# Pairing a minibinder with a thioesterase strand

This site on a thioesterase from Pseudomonadota mixes backbone groups that need hydrogen bonds, greasy side chains that shun water, and several charges. A 70-residue minibinder has to accommodate them all at once. Every structure and outcome here is computed, not measured in an assay.

Target: MGHMNVQFYIAAFDQSLWHLMATAGYSAAWIAERQEGWADRRYEIDFRRELPVGSLFEIRSAVVKAGRTSLSTRHVLTDRADGALCAELFAVSVYFDLARRQALALPDAVRSGALALAESRAGLQSANPKGY

Starting binder: MLTPSQERALERLRAALDEARERGELAEPVLLEPRPGSPFVAAAYRLVSPDDPEVRVLFAIADRDAPAYR

Backbone model:
Amino acid sequence: MGHMNVQFYIAAFDQSLWHLMATAGYSAAWIAERQEGWADRRYEIDFRRELPVGSLFEIRSAVVKAGRTSLSTRHVLTDRADGALCAELFAVSVYFDLARRQALALPDAVRSGALALAESRAGLQSANPKGY
Amino acid sequence: MLTPSQERALERLRAALDEARERGELAEPVLLEPRPGSPFVAAAYRLVSPDDPEVRVLFAIADRDAPAYR
């Protein structure tokens, strides 16, 4: 098997999504301390080009929309060697009370940080959010 | 314990980080994987560019072949 499988792409996208949320101001410690986390509502992935095992790649992540309880995000995976678009994720993540199993409003700091990470007009304009 | 594929990936990562520095980009390590059982990654680095506020993460892809050695 000389190529990355679907599981590998999903793991990389999940890690990038987690880093985007952390950059916006969410702390993974809040899972244990506050029982506050994220529920995946929607993942839409386009696979465009295979990546060989041993490849170096970059995921560029941006916020598309910050709702009251949710973030819509876009993540573009490119091969570092030539910049080729290999895969793209559009995700909707819902802020969540893990103990009560219900949606929560985004904390103000997270909402403000997410809005500061809004999509730039040049970098991700070619990828339209599907149904959002 | 690193496999030969992982060592090669780390060499490629180091070269990419040097190249980013030469272009004036900063690289910050991103240390945690958010999910248990992830199939990849010895290292990931957030790239910070003066002109680009977007979150960019550079990943070194590790070979997933079984490390039936050590």

The binder's third strand pairs with the target strand running from G54 to A62, beside a target helix bearing F8, A12 and H19. Edits always refer to the binder, and each is made on the parent, the best design so far.

## Design 1

Q: Binder V57 pairs with target I59, binder F59 packs on target A12, Q15, F57 and I59, and binder R64 has no steady partner. True or false: V57W, F59L and R64D would cost predicted binding.

A: True. No reliable pose emerges, so the cause is unclear.

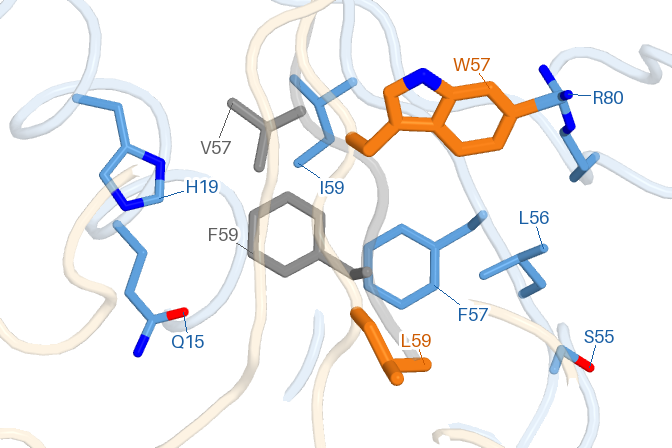
V57W and F59L near target Q15, F57 and I59, with old side chains gray, new ones orange and target residues blue. Throughout, dashed lines are the polar contacts of just the one model drawn; the text counts only contacts that most of the models share.

## Design 2

Q: Binder E25 has no lasting contact, while binder E54 forms a salt bridge with target R60. With E25V and E54M, is the binder predicted to be less sticky?

A: No, about equally sticky, so the parent stays. The pose is uncertain, but the salt bridge may be dispensable.

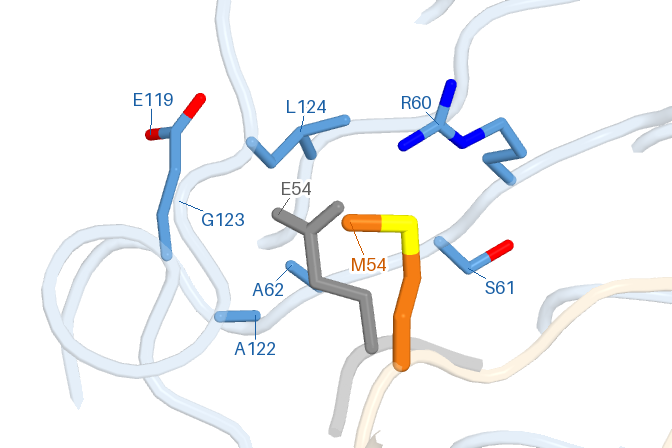
E54M near target R60, A62 and E119.

## Design 3

Q: Binder R12 hydrogen-bonds to target G54, binder E54 meets target R60, and binder V55 packs on target L20, T23 and L117. Do R12Y, E54P and V55P make the modelled binder stickier?

A: No, less sticky. Adjacent prolines might overconstrain the loop, though no dependable structure shows this.

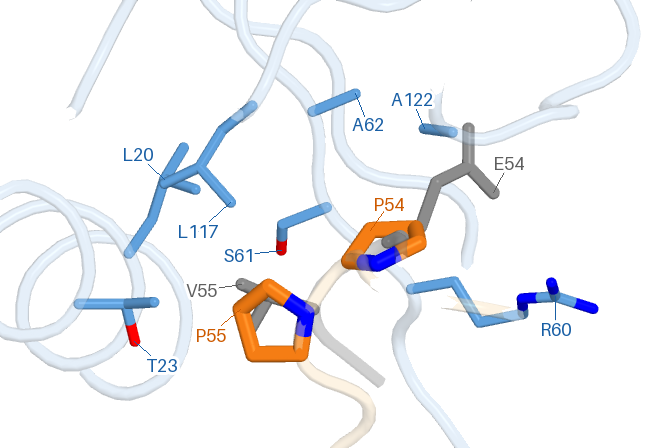
E54P and V55P near target L20, T23 and R60.

## Design 4

Q: Binder L47 grazes target E58 and R80, and binder V57 pairs with target I59. Do L47M and V57S impair predicted binding?

A: Yes, it is impaired, and the pose is unresolved. Serine favors strands less than valine does, which may contribute.

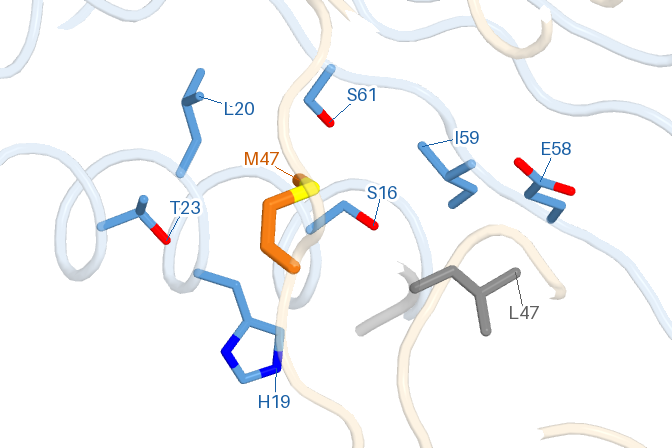
L47M, overlaid on the parent's pose, near target H19, E58 and I59.

## Design 5

Q: Binder E54 bridges to target R60, and binder F59 lies against target A12 and F57. What verdict would you give E54P with F59V?

A: Unfavorable; predicted binding goes down, with no trustworthy pose. Both designs containing E54P lose ground, though it is never tested alone.

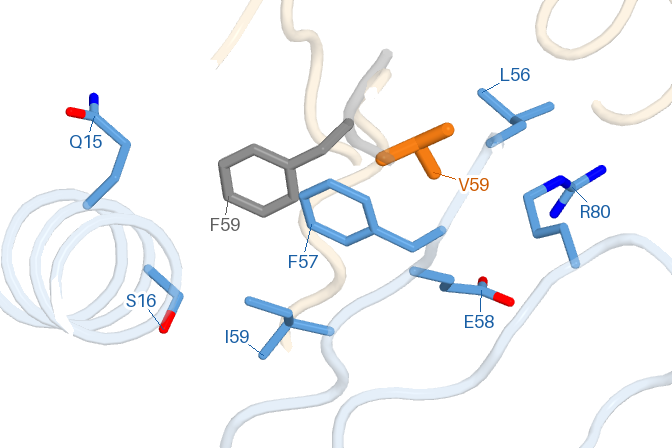
F59V near target Q15, F57 and I59.

## Design 6

Q: Binder E54 and V57 meet target R60 and I59, respectively. Is E54N with V57K a predicted improvement or regression?

A: A regression. The placement is uncertain, but swapping an acid out and a lysine in may be unwelcome near target R60.

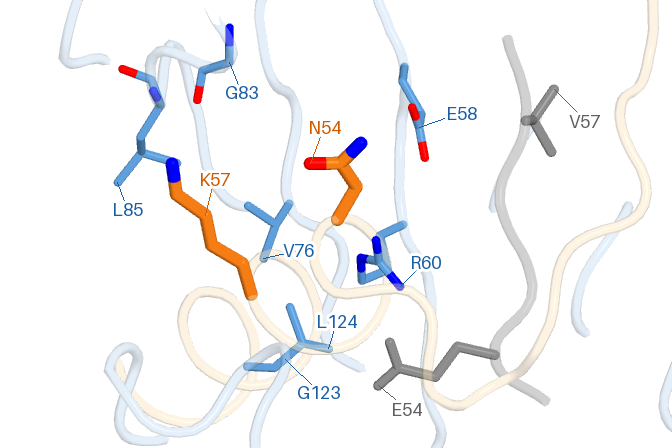
E54N and V57K, overlaid on the parent's pose, with target E58, R60 and L85.

## Design 7

Q: Binder F40 packs on target F8, and binder V55 on target L20, T23 and L117. True or false: F40Y and V55P would cost predicted binding.

A: False; it is roughly retained, and the parent stays. Proline seems tolerable at 55, although the pose is doubtful.

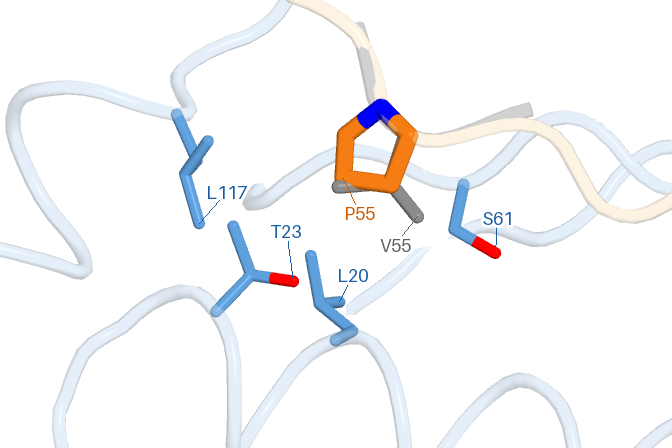
V55P near target L20, T23, S61 and L117.

## Design 8

Q: Binder F59 sits among largely nonpolar target residues, and binder A62 has no regular partner. With F59R and A62E, is the binder expected to be less sticky?

A: Yes, less sticky. Burying arginine there could be costly, but no firm pose confirms it.

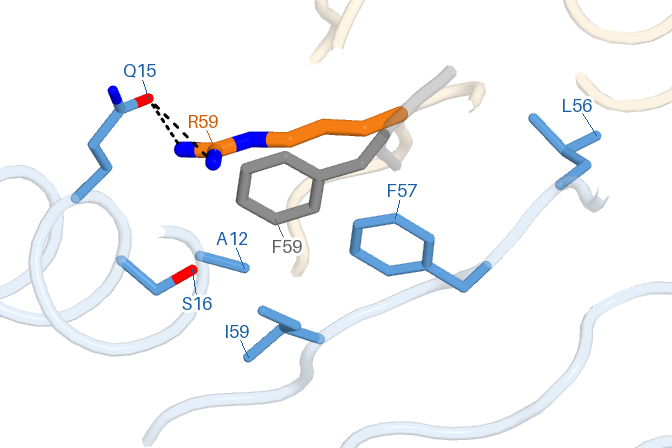
F59R near target A12, F57 and I59.

## Design 9

Q: Binder V57 pairs with target I59, while binder A62 holds no steady contact. Do V57D and A62L make the modelled binder stickier?

A: No, less sticky, and it has no settled pose. Aspartate is a poor strand former and may disturb the pairing.

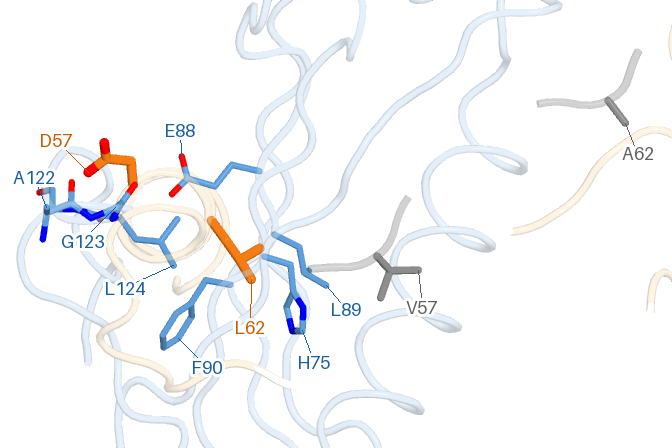
V57D and A62L, overlaid on the parent's pose, with target H75, E88 and F90.

## Design 10

Q: Binder R12 hydrogen-bonds to target G54, binder V48 has no stable contact, and binder E54 meets target R60 and A62. Do R12Y, V48T and E54Y impair predicted binding?

A: No, they improve it greatly, and all enter the new parent. The pose shifts: binder Y12 packs on target L56, and binder Y54 packs on target R60, A62 and E119, hydrogen-bonding to the last. Binder T48 still has no steady partner. The tyrosine rings probably cover more surface than their charged predecessors, but the credit cannot be divided.

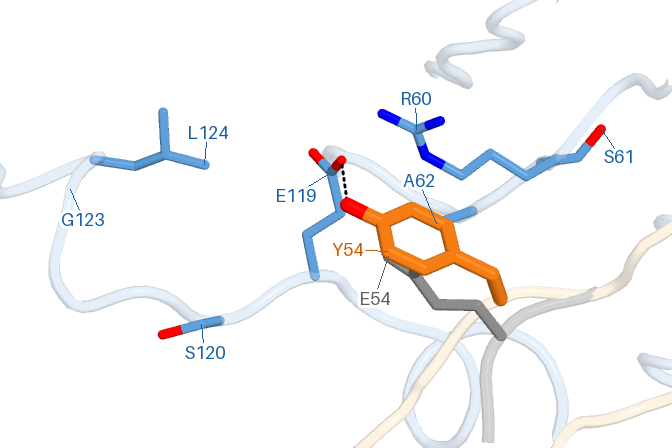
E54Y near target R60, A62 and E119.

## Design 11

Q: Binder Y54 hydrogen-bonds to target E119, and binder V55 packs on target L20, T23 and L117. What verdict would you give Y54Q with V55A?

A: Very unfavorable; predicted binding falls sharply and no clear pose remains. Shrinking both residues probably removes too much packing.

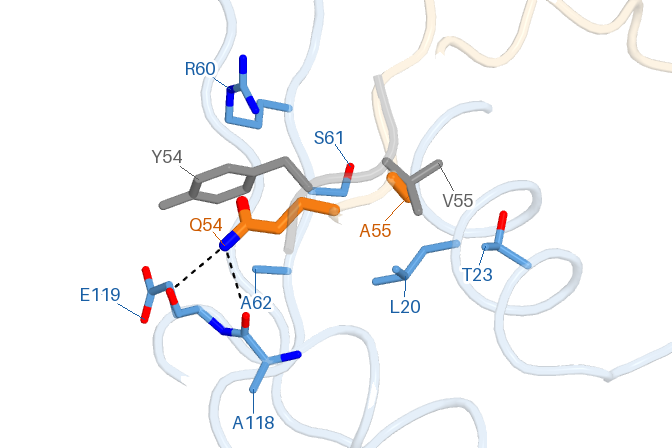
Y54Q and V55A near target L20, R60 and E119.

## Design 12

Q: Binder Y54 hydrogen-bonds to target E119, and binder R56 packs on target R60 and forms a salt bridge with target E58. Is Y54F with R56Q a predicted improvement or regression?

A: A large regression, without a reliable pose. Losing the hydroxyl, the charge or both could be responsible.

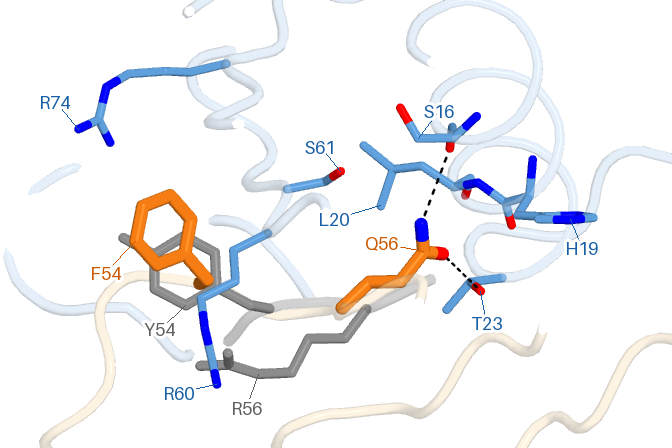
Y54F and R56Q near target H19, R60 and S61.

## Design 13

Q: Binder V55 packs on target L20, T23 and L117, and binder V57 touches target S16. True or false: V55P and V57M would cost predicted binding.

A: False; it rises, and this becomes the parent. In a shifted pose, binder P55 packs on target H19, L20 and T23 and keeps the backbone bond to target S61, while binder M57 reaches target A12 and Q15. The binder's first helix gains contact with target V53 and G54. Methionine's flexible, nonpolar chain may fit where the earlier bulky or polar replacements do not, though neither edit is isolated.

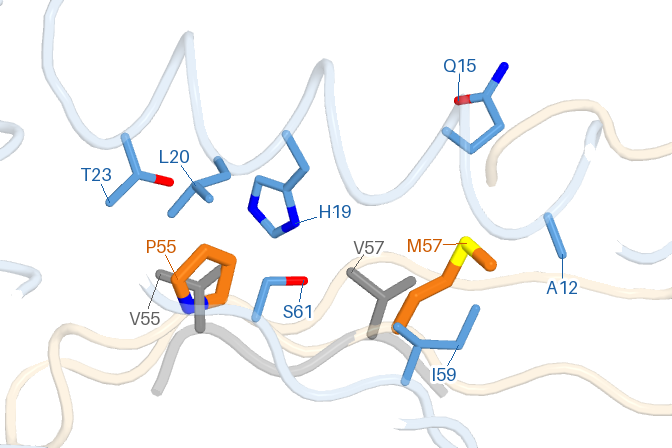
V55P and V57M near target A12, Q15, H19 and L20.

## Design 14

Q: Binder A9 packs on target G54, and binder A62 brushes target V53 and G54. With A9M and A62L, is the binder predicted to be less sticky?

A: Yes, less sticky. Binder M9 still touches target G54, but binder L62 finds no steady partner. Binder S5 and R8 lose their contacts, and binder I61 loses its backbone bond to target G54, suggesting that the added bulk pries this end open.

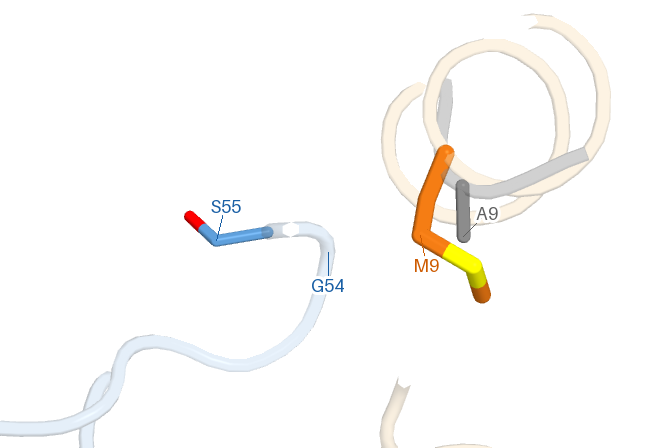
A9M near target G54 and S55.

## Design 15

Q: Binder Y12 packs on target L56, and binder D52 forms a salt bridge with target R60. Do Y12R and D52G make the modelled binder stickier?

A: No, far less sticky. Binder R12 only skims target L56, the D52 bridge is gone, and binder Y54 loses its hold on target R121 and A122. Weaker packing and a floppier loop may both contribute.

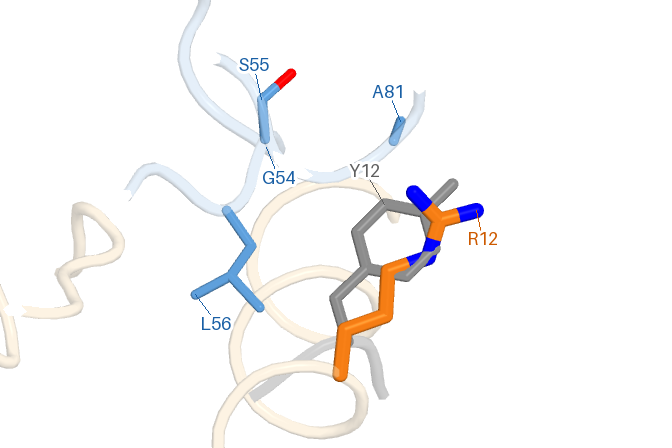
Y12R near target G54, S55 and L56.

## Design 16

Q: Binder E19 bridges to target R80, binder P34 packs on target F8, and binder R56 lies along target E58 and R60. Do E19D, P34W and R56N impair predicted binding?

A: Yes, severely, leaving no credible pose. The shorter acid, the bulky ring or the loss of arginine's reach could each matter.

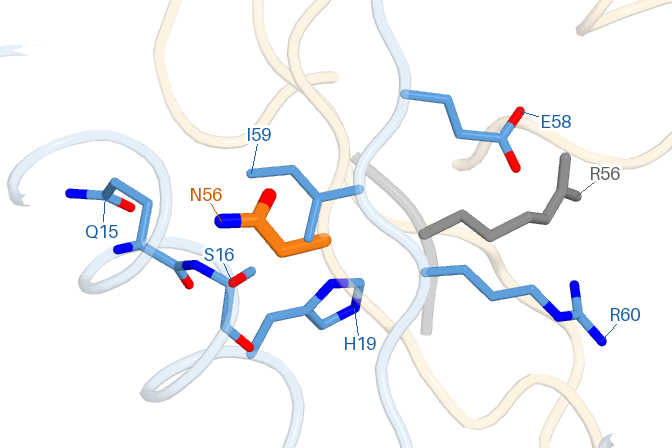
R56N, overlaid on the parent's pose, near target E58, I59 and R60.

## Design 17

Q: Binder A9 touches target G54, while binder I61 hydrogen-bonds to that residue's backbone and packs on target M4, F8 and L51. What verdict would you give A9V with I61P?

A: Very unfavorable; predicted binding drops steeply. The pose shifts, binder V9 loses contact, and binder P61 merely packs on target G54. Proline has no backbone NH to donate, so it plausibly breaks the pairing as well as vacating the greasy patch.

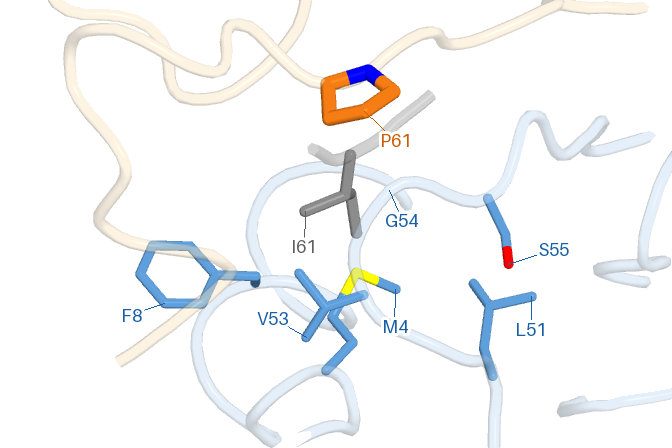
I61P near target M4, F8, L51 and G54.

## Design 18

Q: Binder F59 packs on target F8, A12, L51, F57, I59 and L77, while binder I61 meets target M4, F8 and L51. Is F59V with I61L a predicted improvement or regression?

A: An improvement, and both edits are kept. Binder V59 retains only its backbone pairing with target F57. Binder L61 adds packing on target F57 and a backbone bond to target S55. Removing the ring may let leucine settle closer. F59V accompanies a loss in design 5, so its effect may depend on its surroundings.

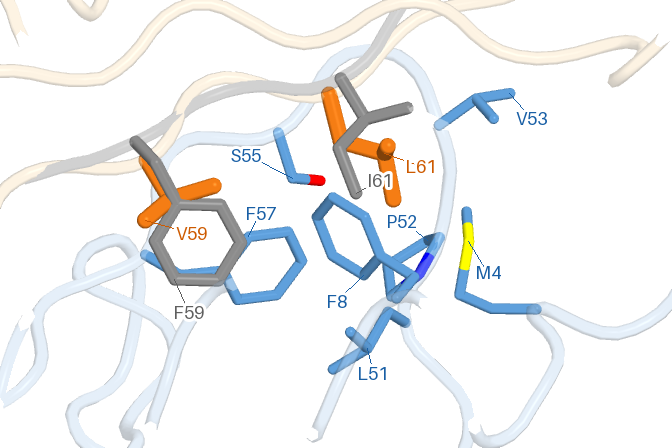
F59V and I61L near target M4, F8, L51 and F57.

## What this target wants

The best design overall is design 18, with a confidently modelled interface and far better predicted binding than the start. It carries R12Y, V48T, E54Y, V55P, V57M, F59V and I61L.

Final binder: MLTPSQERALEYLRAALDEARERGELAEPVLLEPRPGSPFVAAAYRLTSPDDPYPRMLVALADRDAPAYR

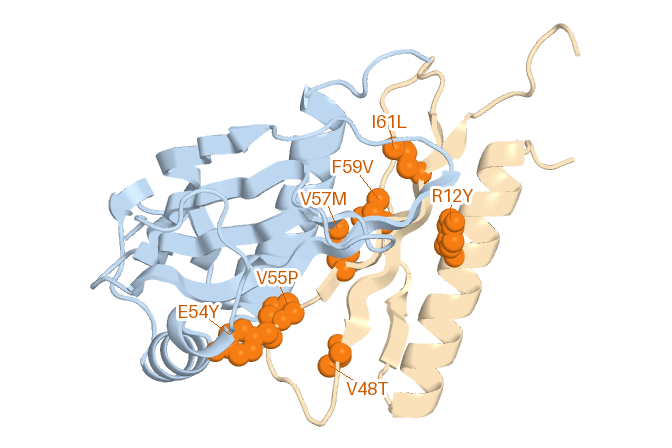
The final complex, with the target pale blue, the binder pale orange and changed side chains as orange spheres.

The predictions favor continuous backbone pairing from binder positions 55, 57, 59 and 61, with nonpolar side chains. Proline at 55 meets target L20 and T23, methionine at 57 reaches target A12 and Q15, and a compact valine at 59 accompanies leucine at 61, which covers target M4, F8, L51 and F57.

On the flanks, they favor tyrosine at binder 12 against target L56, and at binder 54, where it finally hydrogen-bonds to the backbone of target A118 and A122. Binder D52 and E19 supply salt bridges to target R60 and R80, and both designs replacing binder R56 fare badly.

The predictions lean against proline at binder 54 or 61, charges at 57 or 59, and extra bulk at 9 or 62. Since every edit arrives with others, these preferences remain inferences.